User: The target is a DUF664 domain-containing protein from Bacillaceae: MNMYCQSAFHQLEVVIASLSEIIGQLTEEDMQLRPTRGKYSIGELLAHIATIPAADGYITEGASKEKMERFYETVNMKSKDEILDHLFHNFAQLKAQFEYYTEEELQEETTSWWDVRYTRYEWLVQIVAHMYHHRGQLQAMLVHSYNKDLEVLLFE

The starting antibody Fv is: VH: DVQLVESGGGLVQPGGSRKLSCSASGFTFSKDEMHWVRQAPEKGLEWVAYISNTGLITYYADTVKGRFTISRDDPKNTLFLQMTSLRSEDTAMYYCVREGFDDDGGPVLFWGQGTTLTVSS VL: DIVMTQATSSVPVTPGESVSISCRSSKSLSAIVKQSFLYWFLQRPGQSPQLLIYRASNRGSGVPDRFSGSGSGTAFTLTISRLEAEDVGVYYCMQSFSVPYTFGAGTKLELK

Modelled complex:
């Protein structure tokens, strides 16, 4: 893995480690909290976050809309432990995927089913941004809607 | 000449504590993921713990979760396993295992020689 | 946890023959990465395990070409052609597809 990908995965480890600590401090009852009707509960957001490394791994390979629909049909996370297990598994699989890309493959563009074209490296950069976006969303929901300041270090 | 040398085993009473060490050389320790794997007498292999190359991600077997802590000191090229609340079923040979890639990009899974922990009255 | 099954616990062998060892997983060991996250190790008597095969079919460094791995998905085979006396010991399969990593119970090769 080249050093640019290593740095991106280091930042993914930072977000995943902090998310793991946040999840460890939440109860199963907390997972049902929903700040806004029609939007994510805490549990639904966490399940979405845990899915991102797998889903965006498929997108990096140019997965069709139909492929992504079939993938989402297999996703079912009900508990904190299931969310944690999927988060770690999906991250490990994404890391393995990028360990096998050559420099030439990293520079190749792939097109998402909604017509966004990035190099595989830029897809990795977007995956980092996507995970941090939702960690920020989660933190805002916990702190501002429920006054839950968990004292988790969000950065090293 | 990759080397992994485990130490810190020996005899411990039930409920006791012990810290295992693994000294690494011959590779860039900070780039590789590390594991502890154990083998009870006359038994098969059981994965115990994982730590990422950055040290930020750790994972434990359910049989040791809450009792064991994996850590690494990259400046000293050393992996640790802090064990507490030891039980007789923790009696095993403990192996330090390197997971990484060689210069050609091939996966590496290299095992140390092991250190024996015996938990007995 | 992914259950790894080696159905045969012991195989008596004679040097020069070919032998195959089977391993099955309770779920597929591949997804986006096409290679299966399946490893074979040999543990000779009194020694630590050593890598034979990584990603189901690739020989580890310094491993003789009489060792070969095959299979994908949930079913895997290690084959030893022209078996030598030094090949006795316990053979383990392991998955690294998901934590916790899990091993088969082992298949012991022993001389007749």
């Amino acid at each position: 893995m080249n050093m640019y990908c290593q740095s991106a995965f280091h930042q993914l480890e930072v977000v995943i480690a902090s998310l793991s600590e946040i999840i460890g401090q939440l109860t199963e009852e907390d997972m049902q909290l929903r700040p806004t009707r029609g939007k994510y509960s805490i549990g639904e957001l966490l399940a979405h976050i845990a899915t991102i490394p797998a889903a965006d791994g498929y997108i990096t390979e140019g997965a069709s809309k139909e492929k992504m629909e079939r993938f989402y049909e297999t996703v079912n996370m009900k508990s904190k432990d299931e969310i944690l297990d999927h988060l770690f598994h999906n991250f490990a699989q994404l890391k393995a995927q990028f360990e096998y890309y050559t420099e030439e493959e990293l520079q190749e563009e792939t097109t998402s089913w909604w017509d966004v074209r990035y190099t595989r490296y830029e897809w990795l950069v977007q995956i980092v941004a996507h995970m941090y976006h939702h960690r920020g969303q989660l933190q805002a929901m916990l702190v501002h809607s429920y006054n839950k300041d968990l004292e988790v270090l969000l950065f090293e | 000449d990759v080397q992994l040398v485990e130490s810190g085993g020996g005899l411990v009473q039930p409920g006791g504590s012990r810290k295992l060490s693994c000294s690494a050389s011959g590779f860039t320790f900070s780039k590789d993921e590390m594991h502890w794997v154990r083998q009870a007498p006359e038994k098969g292999l059981e994965w115990v713990a994982y730590i990422s190359n950055t040290g930020l991600i750790t994972y434990y077997a359910d049989t040791v979760k809450g009792r064991f802590t994996i850590s690494r000191d990259d400046p000293k090229n050393t992996l640790f396993l802090q064990m507490t609340s030891l039980r007789s079923e923790d009696t095993a040979m403990y192996y330090c295992v390197r997971e990484g890639f060689d210069d050609d990009g091939g996966p590496v899974l290299f095992w140390g020689q092991g250190t024996t922990l015996t938990v007995s009255s | 946890d992914i259950v790894m099954t080696q159905a045969t616990s012991s195989v008596p062998v004679t040097p020069g023959e070919s032998v195959s060892i089977s391993c099955r997983s309770s779920k597929s060991l591949s997804a986006i990465v096409k290679q299966s996250f399946l490893y074979w190790f040999l543990q000779r008597p009194g020694q630590s395990p050593q890598l034979l095969i990584y990603r189901a079919s690739n020989r580890g460094s310094g491993v003789p070409d009489r060792f070969s791995g095959s299979g994908s998905g949930t079913a895997f085979t290690l084959t030893i052609s022209r078996l030598e006396a030094e090949d006795v010991g316990v053979y383990y399969c392991m998955q690294s597809f998901s934590v916790p990593y899990t091993f088969g119970a082992g298949t012991k090769l022993e001389l007749k």

Where do they meet?

Advisor: The site is mostly helical. Heavy CDR-H2 covers target E13, I16 and F88, heavy E33 forms a salt bridge with target K95, and the light loops lie along target H89, Q93, Q97 and Y100. All structures and outcomes here are computed predictions, with no measured affinity behind them.

Numbering is sequential along each chain, and antibody residues are marked heavy or light. Each round is built on, and compared with, the best design so far.

User: What happens in round 1, with heavy I57F and light F97W?

Advisor: The pair is predicted to impair binding severely. Heavy I57 originally nestles against target E13, I16 and F88, while light F97 makes backbone hydrogen bonds to target H89 and Q93. Both replacements are bulkier, so crowding is possible, but the mutant cannot be placed reliably enough to tell.

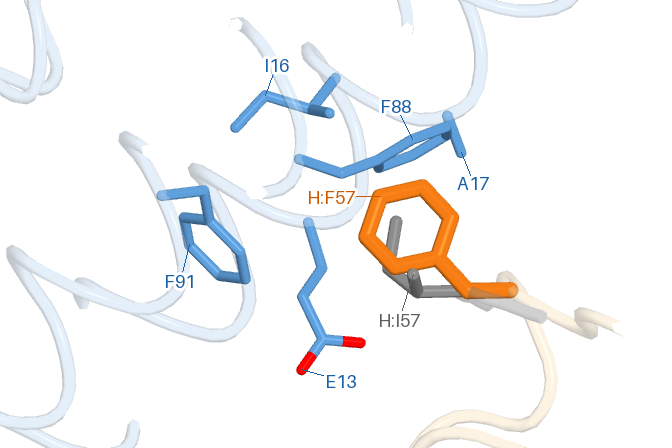
Heavy I57F beside target E13, I16 and F88, with the old side chain gray, the new one orange and target residues blue. These views use one predicted model apiece and draw its polar contacts as dashes; the discussion ignores those that don't recur across predictions.

User: How about heavy I57V with heavy F101Q?

Advisor: This underperforms the starting design in silico. Valine keeps the isoleucine's partners, and glutamine stays against target E99 while adding a hydrogen bond to the backbone of target M1. Further contacts appear elsewhere, so the contacts do not explain the decline, though both mutations reduce nonpolar surface.

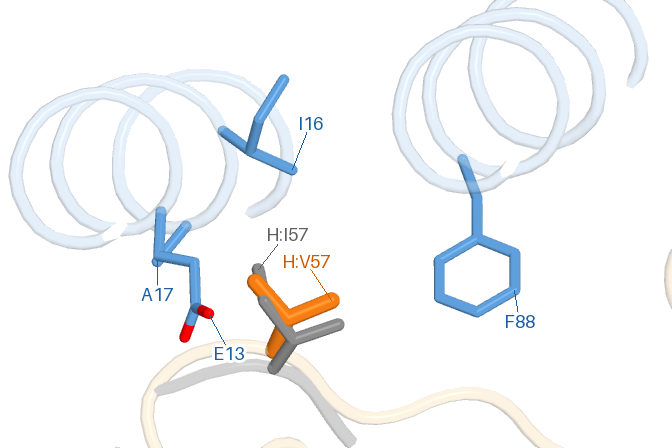
Heavy I57V with target E13, I16, A17 and F88.

User: Round 3 combines heavy G106T, light F97Y and light S98H. How does it fare?

Advisor: It is predicted to improve binding, and all three mutations carry forward. Light S98 only grazes target H89, whereas histidine rests against it and hydrogen-bonds to both H89 and target D85. Light Y97 preserves the phenylalanine's contacts, and heavy position 106 has no lasting contact either way. The histidine's longer polar reach is a plausible cause, though it is not tested alone.

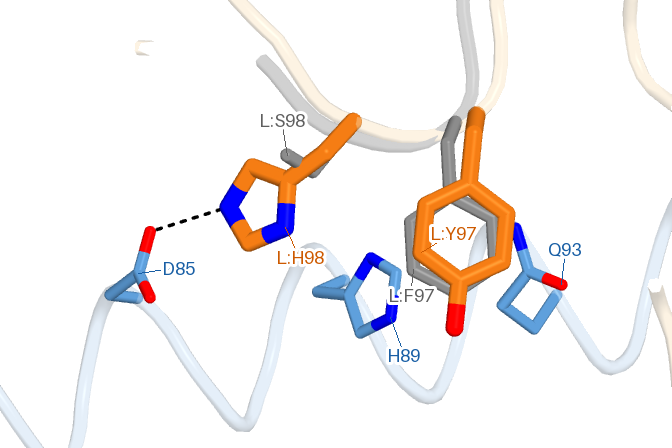
Light F97Y and S98H with target D85, H89 and Q93.

User: What do heavy S52G and heavy I57V do?

Advisor: Together they are predicted to impair binding. Glycine lacks the hydroxyl of heavy S52, and the hydrogen bond to target E13 disappears. The shorter valine misses target F91, which heavy I57 reaches in the round 3 design. Target D85 also trades its bond with light H98 for one with heavy Y59.

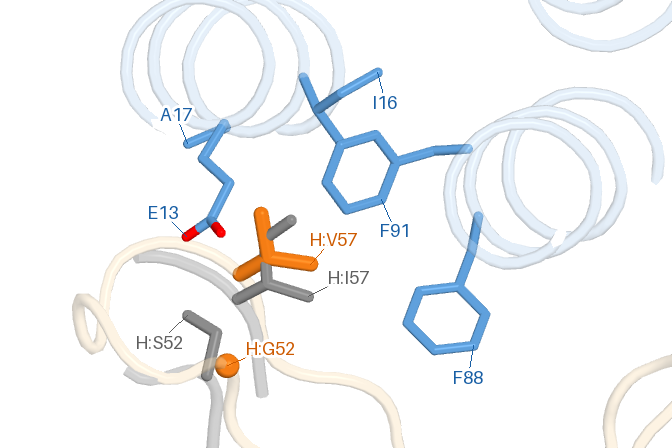
Heavy I57V and S52G near target E13, I16, F88 and F91.

User: And heavy T54I, light A31S and light Y97R?

Advisor: That set underperforms by a wide margin in silico. Isoleucine still touches target H10 and E13 but cannot supply the threonine's hydrogen bond to E13. Light R97 bonds to target Q93 yet gives up the tyrosine's hold on target H89. Light position 31 loses a faint contact with Q93, and light H98 loses its bond to target D85. Losses on both chains may add up.

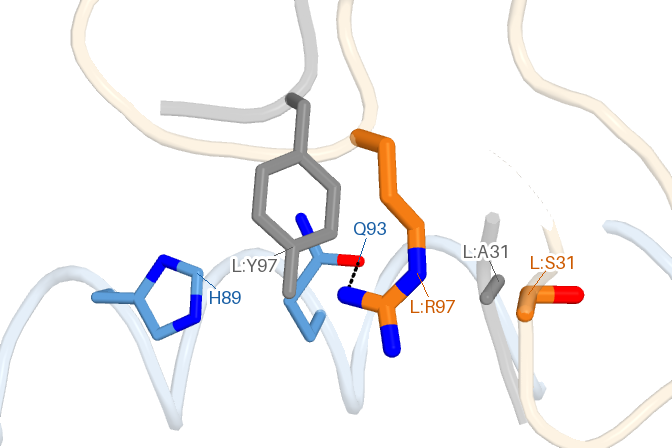
Light Y97R and A31S with target H89 and Q93.

User: What comes of heavy L56R with light Y97F in round 6?

Advisor: They are predicted to impair binding sharply. Beforehand, heavy L56 lies against target E13 and V14, and light Y97 against target H89 and Q93. Afterward, no dependable binding arrangement emerges. Phenylalanine fits light position 97 in the starting design, so suspicion falls on arginine, which replaces a nonpolar contact with a long, charged side chain.

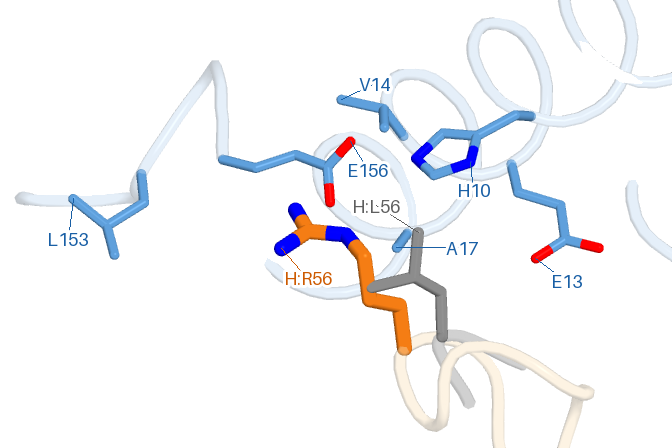
Heavy L56R among target H10, E13, V14 and E156.

User: What about heavy I57F, light V33L and light H98S?

Advisor: This combination greatly underperforms in silico. It alters heavy I57 beside target F88 and F91, light V33 against target E61, Q97, Y100 and Y101, and the histidine that bonds to target D85 and H89. The new complex is too uncertain to show which change matters. Round 3 remains the best design so far.

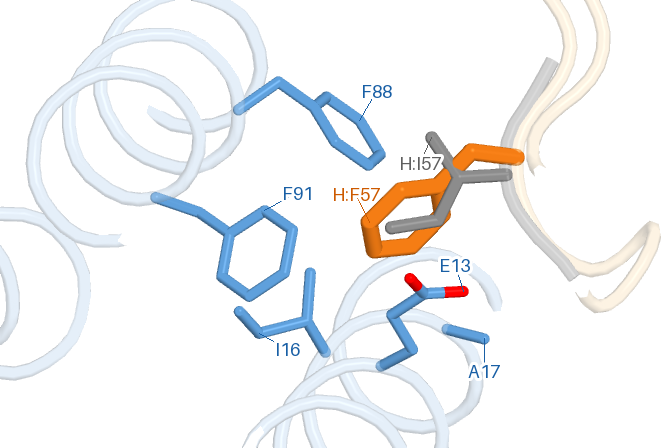
Heavy I57F with target I16, F88 and F91.

User: Round 8 brings light F37L and light V99A. What is the result?

Advisor: The pair outperforms the round 3 design in silico, and both mutations are kept. Light L37 retains the phenylalanine's contact with target A96 but eases away from Q93. Light A99 meets target F88, where valine has no stable contact. Heavy Y50 also reaches F88, and heavy I57 adds target A17. Smaller side chains may let the antibody settle closer, though neither mutation is isolated.

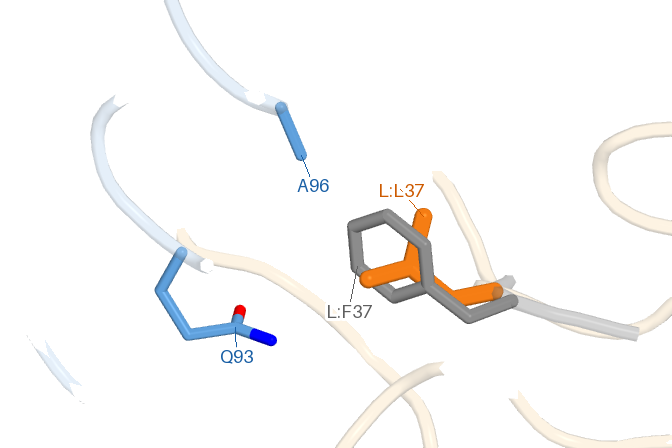
Light F37L beside target Q93 and A96.

User: How do heavy I57N, light Y97L and light H98E compare?

Advisor: They are predicted to impair binding heavily. Asparagine bonds to the backbone of target E13 but abandons the isoleucine's nonpolar contacts with target I16 and F88. Light L97 merely brushes target H89 and Q93, without the earlier backbone bonds. Light E98 loses the histidine's hydrogen bonds, and its negative charge probably suits the neighborhood of target D85 poorly.

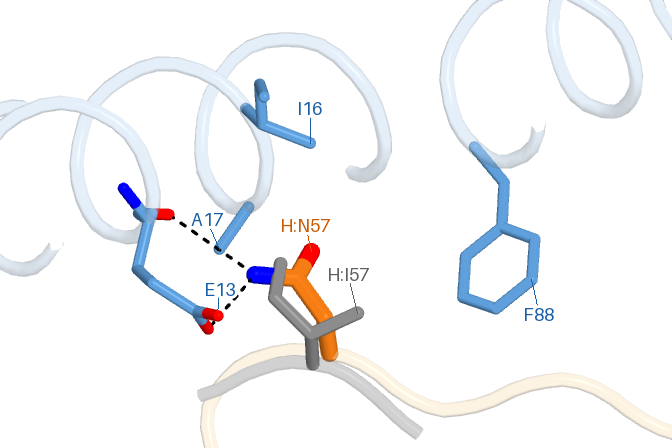
Heavy I57N with target E13, I16, A17 and F88.

User: And heavy E33D with light S30V in round 10?

Advisor: These are predicted to improve binding and join the best design so far. Aspartate keeps the salt bridge to target K95, and still sits near the like-charged target E99. Light position 30 makes no persistent contact before or after, while heavy I57 regains target F91. The shorter acid may hold K95 in a way that lets CDR-H2 seat better.

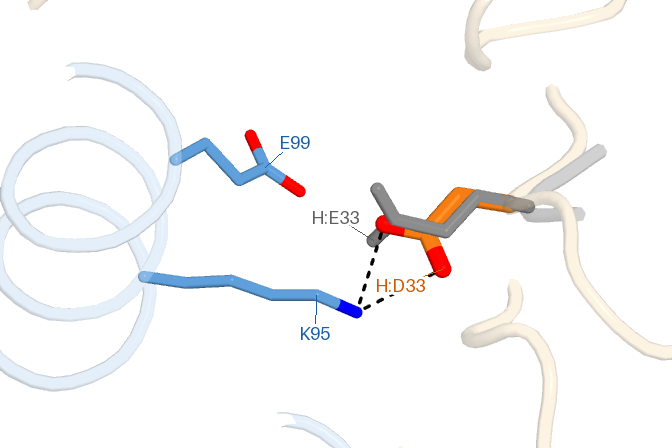
Heavy E33D with target K95 and E99.

User: What follows from light A31H and light L37S?

Advisor: Predicted binding is essentially unchanged, so neither is adopted. Where alanine only skims target Q93, histidine hydrogen-bonds to its side chain and backbone and touches target A96 and Q97. Serine loses the leucine's marginal contact with Q93, and light V33 lets go of target E61. The gains and losses may cancel.

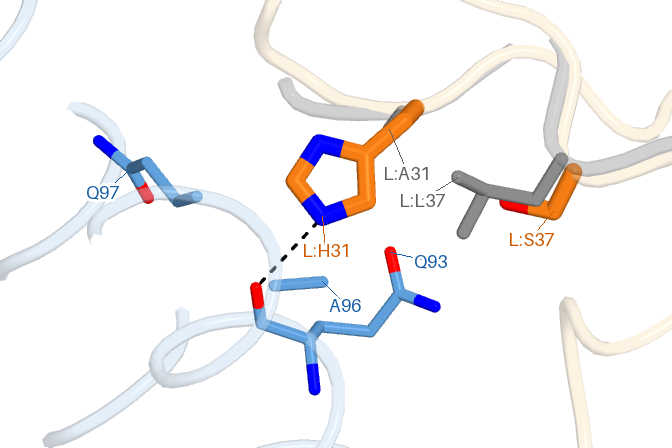
Light A31H and L37S near target Q93, A96 and Q97.

User: How does heavy I57F do alongside heavy F101R?

Advisor: It falls far short, underperforming the round 10 design in silico. Heavy F57 touches the same target residues as isoleucine, but heavy Y50 leaves target F88 and heavy Y59 loses its bond to target D85, suggesting that the ring displaces its neighbors. Heavy R101 exchanges the aromatic contact with target E99 for a bond to its backbone, which could also contribute.

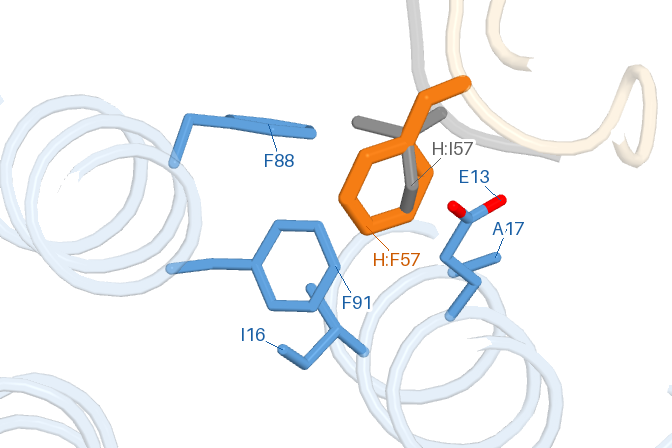
Heavy I57F among target E13, I16, A17, F88 and F91.

User: Round 13 has heavy D33E and light Y101R. What changes?

Advisor: The mutations are predicted to impair binding. The salt bridge to target K95 survives, but heavy I57 loses target F91, mirroring round 10 and hinting that acid length matters. Arginine also forfeits the tyrosine's glancing contacts with target F88 and A92, so the reversal cannot take all the blame.

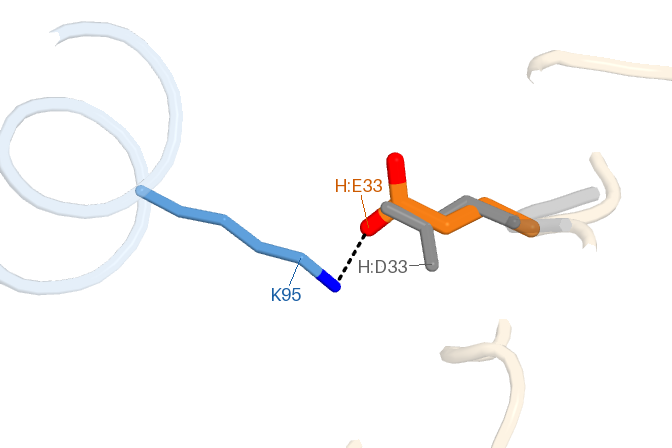
Heavy D33E beside target K95.

User: What about heavy Y50N, heavy I57F and light A31V?

Advisor: In silico, this design underperforms drastically. Asparagine loses the tyrosine's contact with target F88, and light V31, like alanine, hardly engages the target. Heavy F57 again keeps the isoleucine's partners while the bond from heavy Y59 to target D85 breaks. That repetition suggests a poor fit for the ring, although it always comes with other mutations.

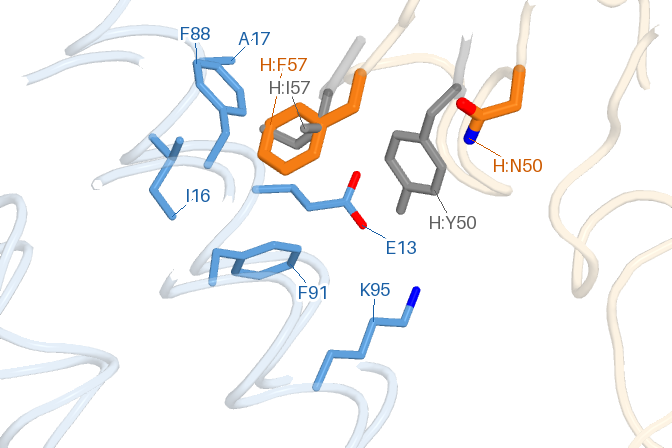
Heavy I57F and Y50N with target I16, F88, F91 and K95.

User: And heavy E99G with light A99P?

Advisor: This pair underperforms in silico. Glycine removes the like-charge pairing between heavy E99 and target E99, but proline loses the alanine's contact with target F88. Heavy Y50 swaps F88 for a hydrogen bond to target K95, and heavy I57 loses target A17 and F91. The lost nonpolar contact seems to outweigh any electrostatic relief.

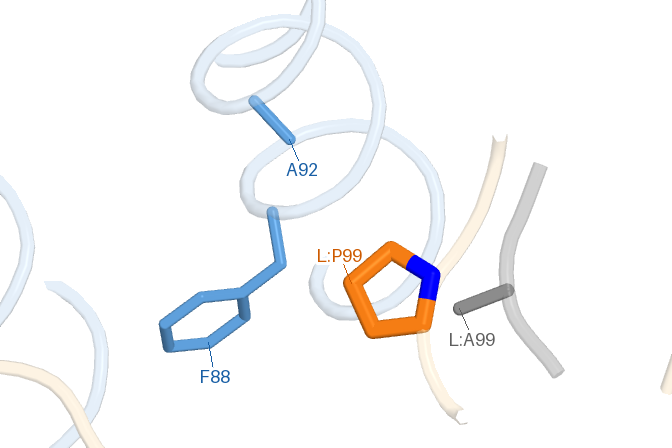
Light A99P near target F88 and A92.

User: What do heavy N53D and light Y101D give?

Advisor: They are predicted to impair binding. Heavy N53 hydrogen-bonds to target K95, whereas aspartate loses that bond and sits near target E13, where repulsion is likely. Light D101 drops the tyrosine's faint contacts with target F88 and A92. Heavy Y50 and I57 also lose target F88 and F91 respectively, and heavy Y59 no longer bonds to target D85.

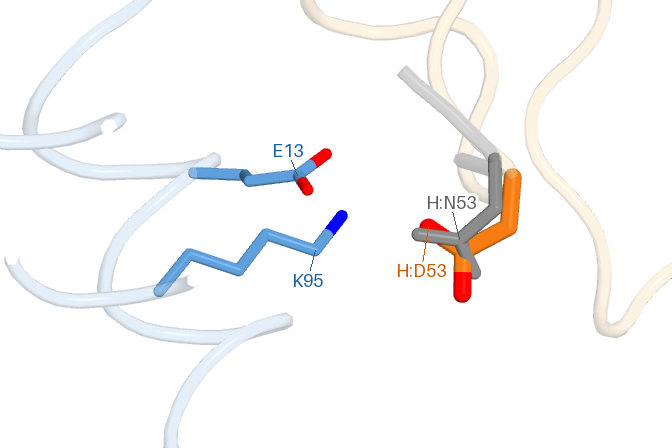
Heavy N53D with target E13 and K95.

User: Which design is best overall?

Advisor: The round 10 design, which far outperforms the start in silico and has a confidently modelled interface. It carries heavy E33D and G106T, plus light S30V, F37L, F97Y, S98H and V99A.

Its sequence is: VH: DVQLVESGGGLVQPGGSRKLSCSASGFTFSKDDMHWVRQAPEKGLEWVAYISNTGLITYYADTVKGRFTISRDDPKNTLFLQMTSLRSEDTAMYYCVREGFDDDGTPVLFWGQGTTLTVSS VL: DIVMTQATSSVPVTPGESVSISCRSSKSLVAIVKQSLLYWFLQRPGQSPQLLIYRASNRGSGVPDRFSGSGSGTAFTLTISRLEAEDVGVYYCMQSYHAPYTFGAGTKLELK

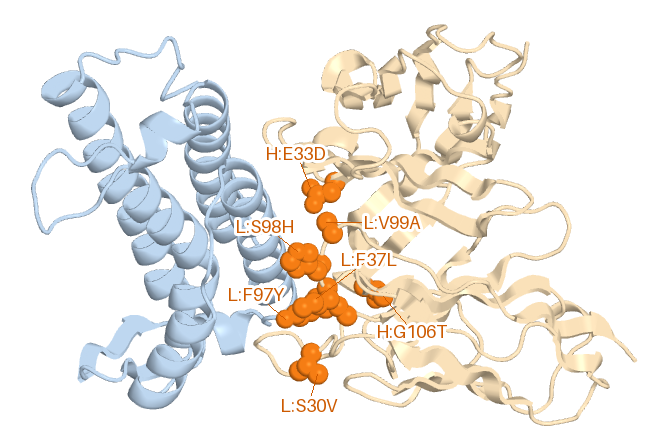
The whole final complex, with the target pale blue, the binder pale orange and side chains that differ from the start as orange spheres.

User: What does this target want from a binder?

Advisor: The predictions favor close nonpolar cover of target I16, A17, F88 and F91, with isoleucine at heavy 57, supported at F88 by aromatic heavy Y50 and small light A99. Aliphatic light I32 and V33 cover another patch around target Y58, Q97 and Y100.

Around these patches, they favor matched polar partners: hydroxyls at heavy 52 and 54 for target E13, a short acid at heavy 33 and a neutral amide at heavy 53 for target K95, and heavy Y59 and light H98 for target D85. That histidine also bonds to target H89, while tyrosine or phenylalanine at light 97 lies against H89 and Q93.

Because mutations come in groups, each preference is an inference. The predictions disfavor designs that enlarge, shorten or make polar heavy 57, put charge at heavy 53 or 56, remove the hydroxyls facing target E13, replace the ring at light 97 with leucine or arginine, or loosen contact with target F88.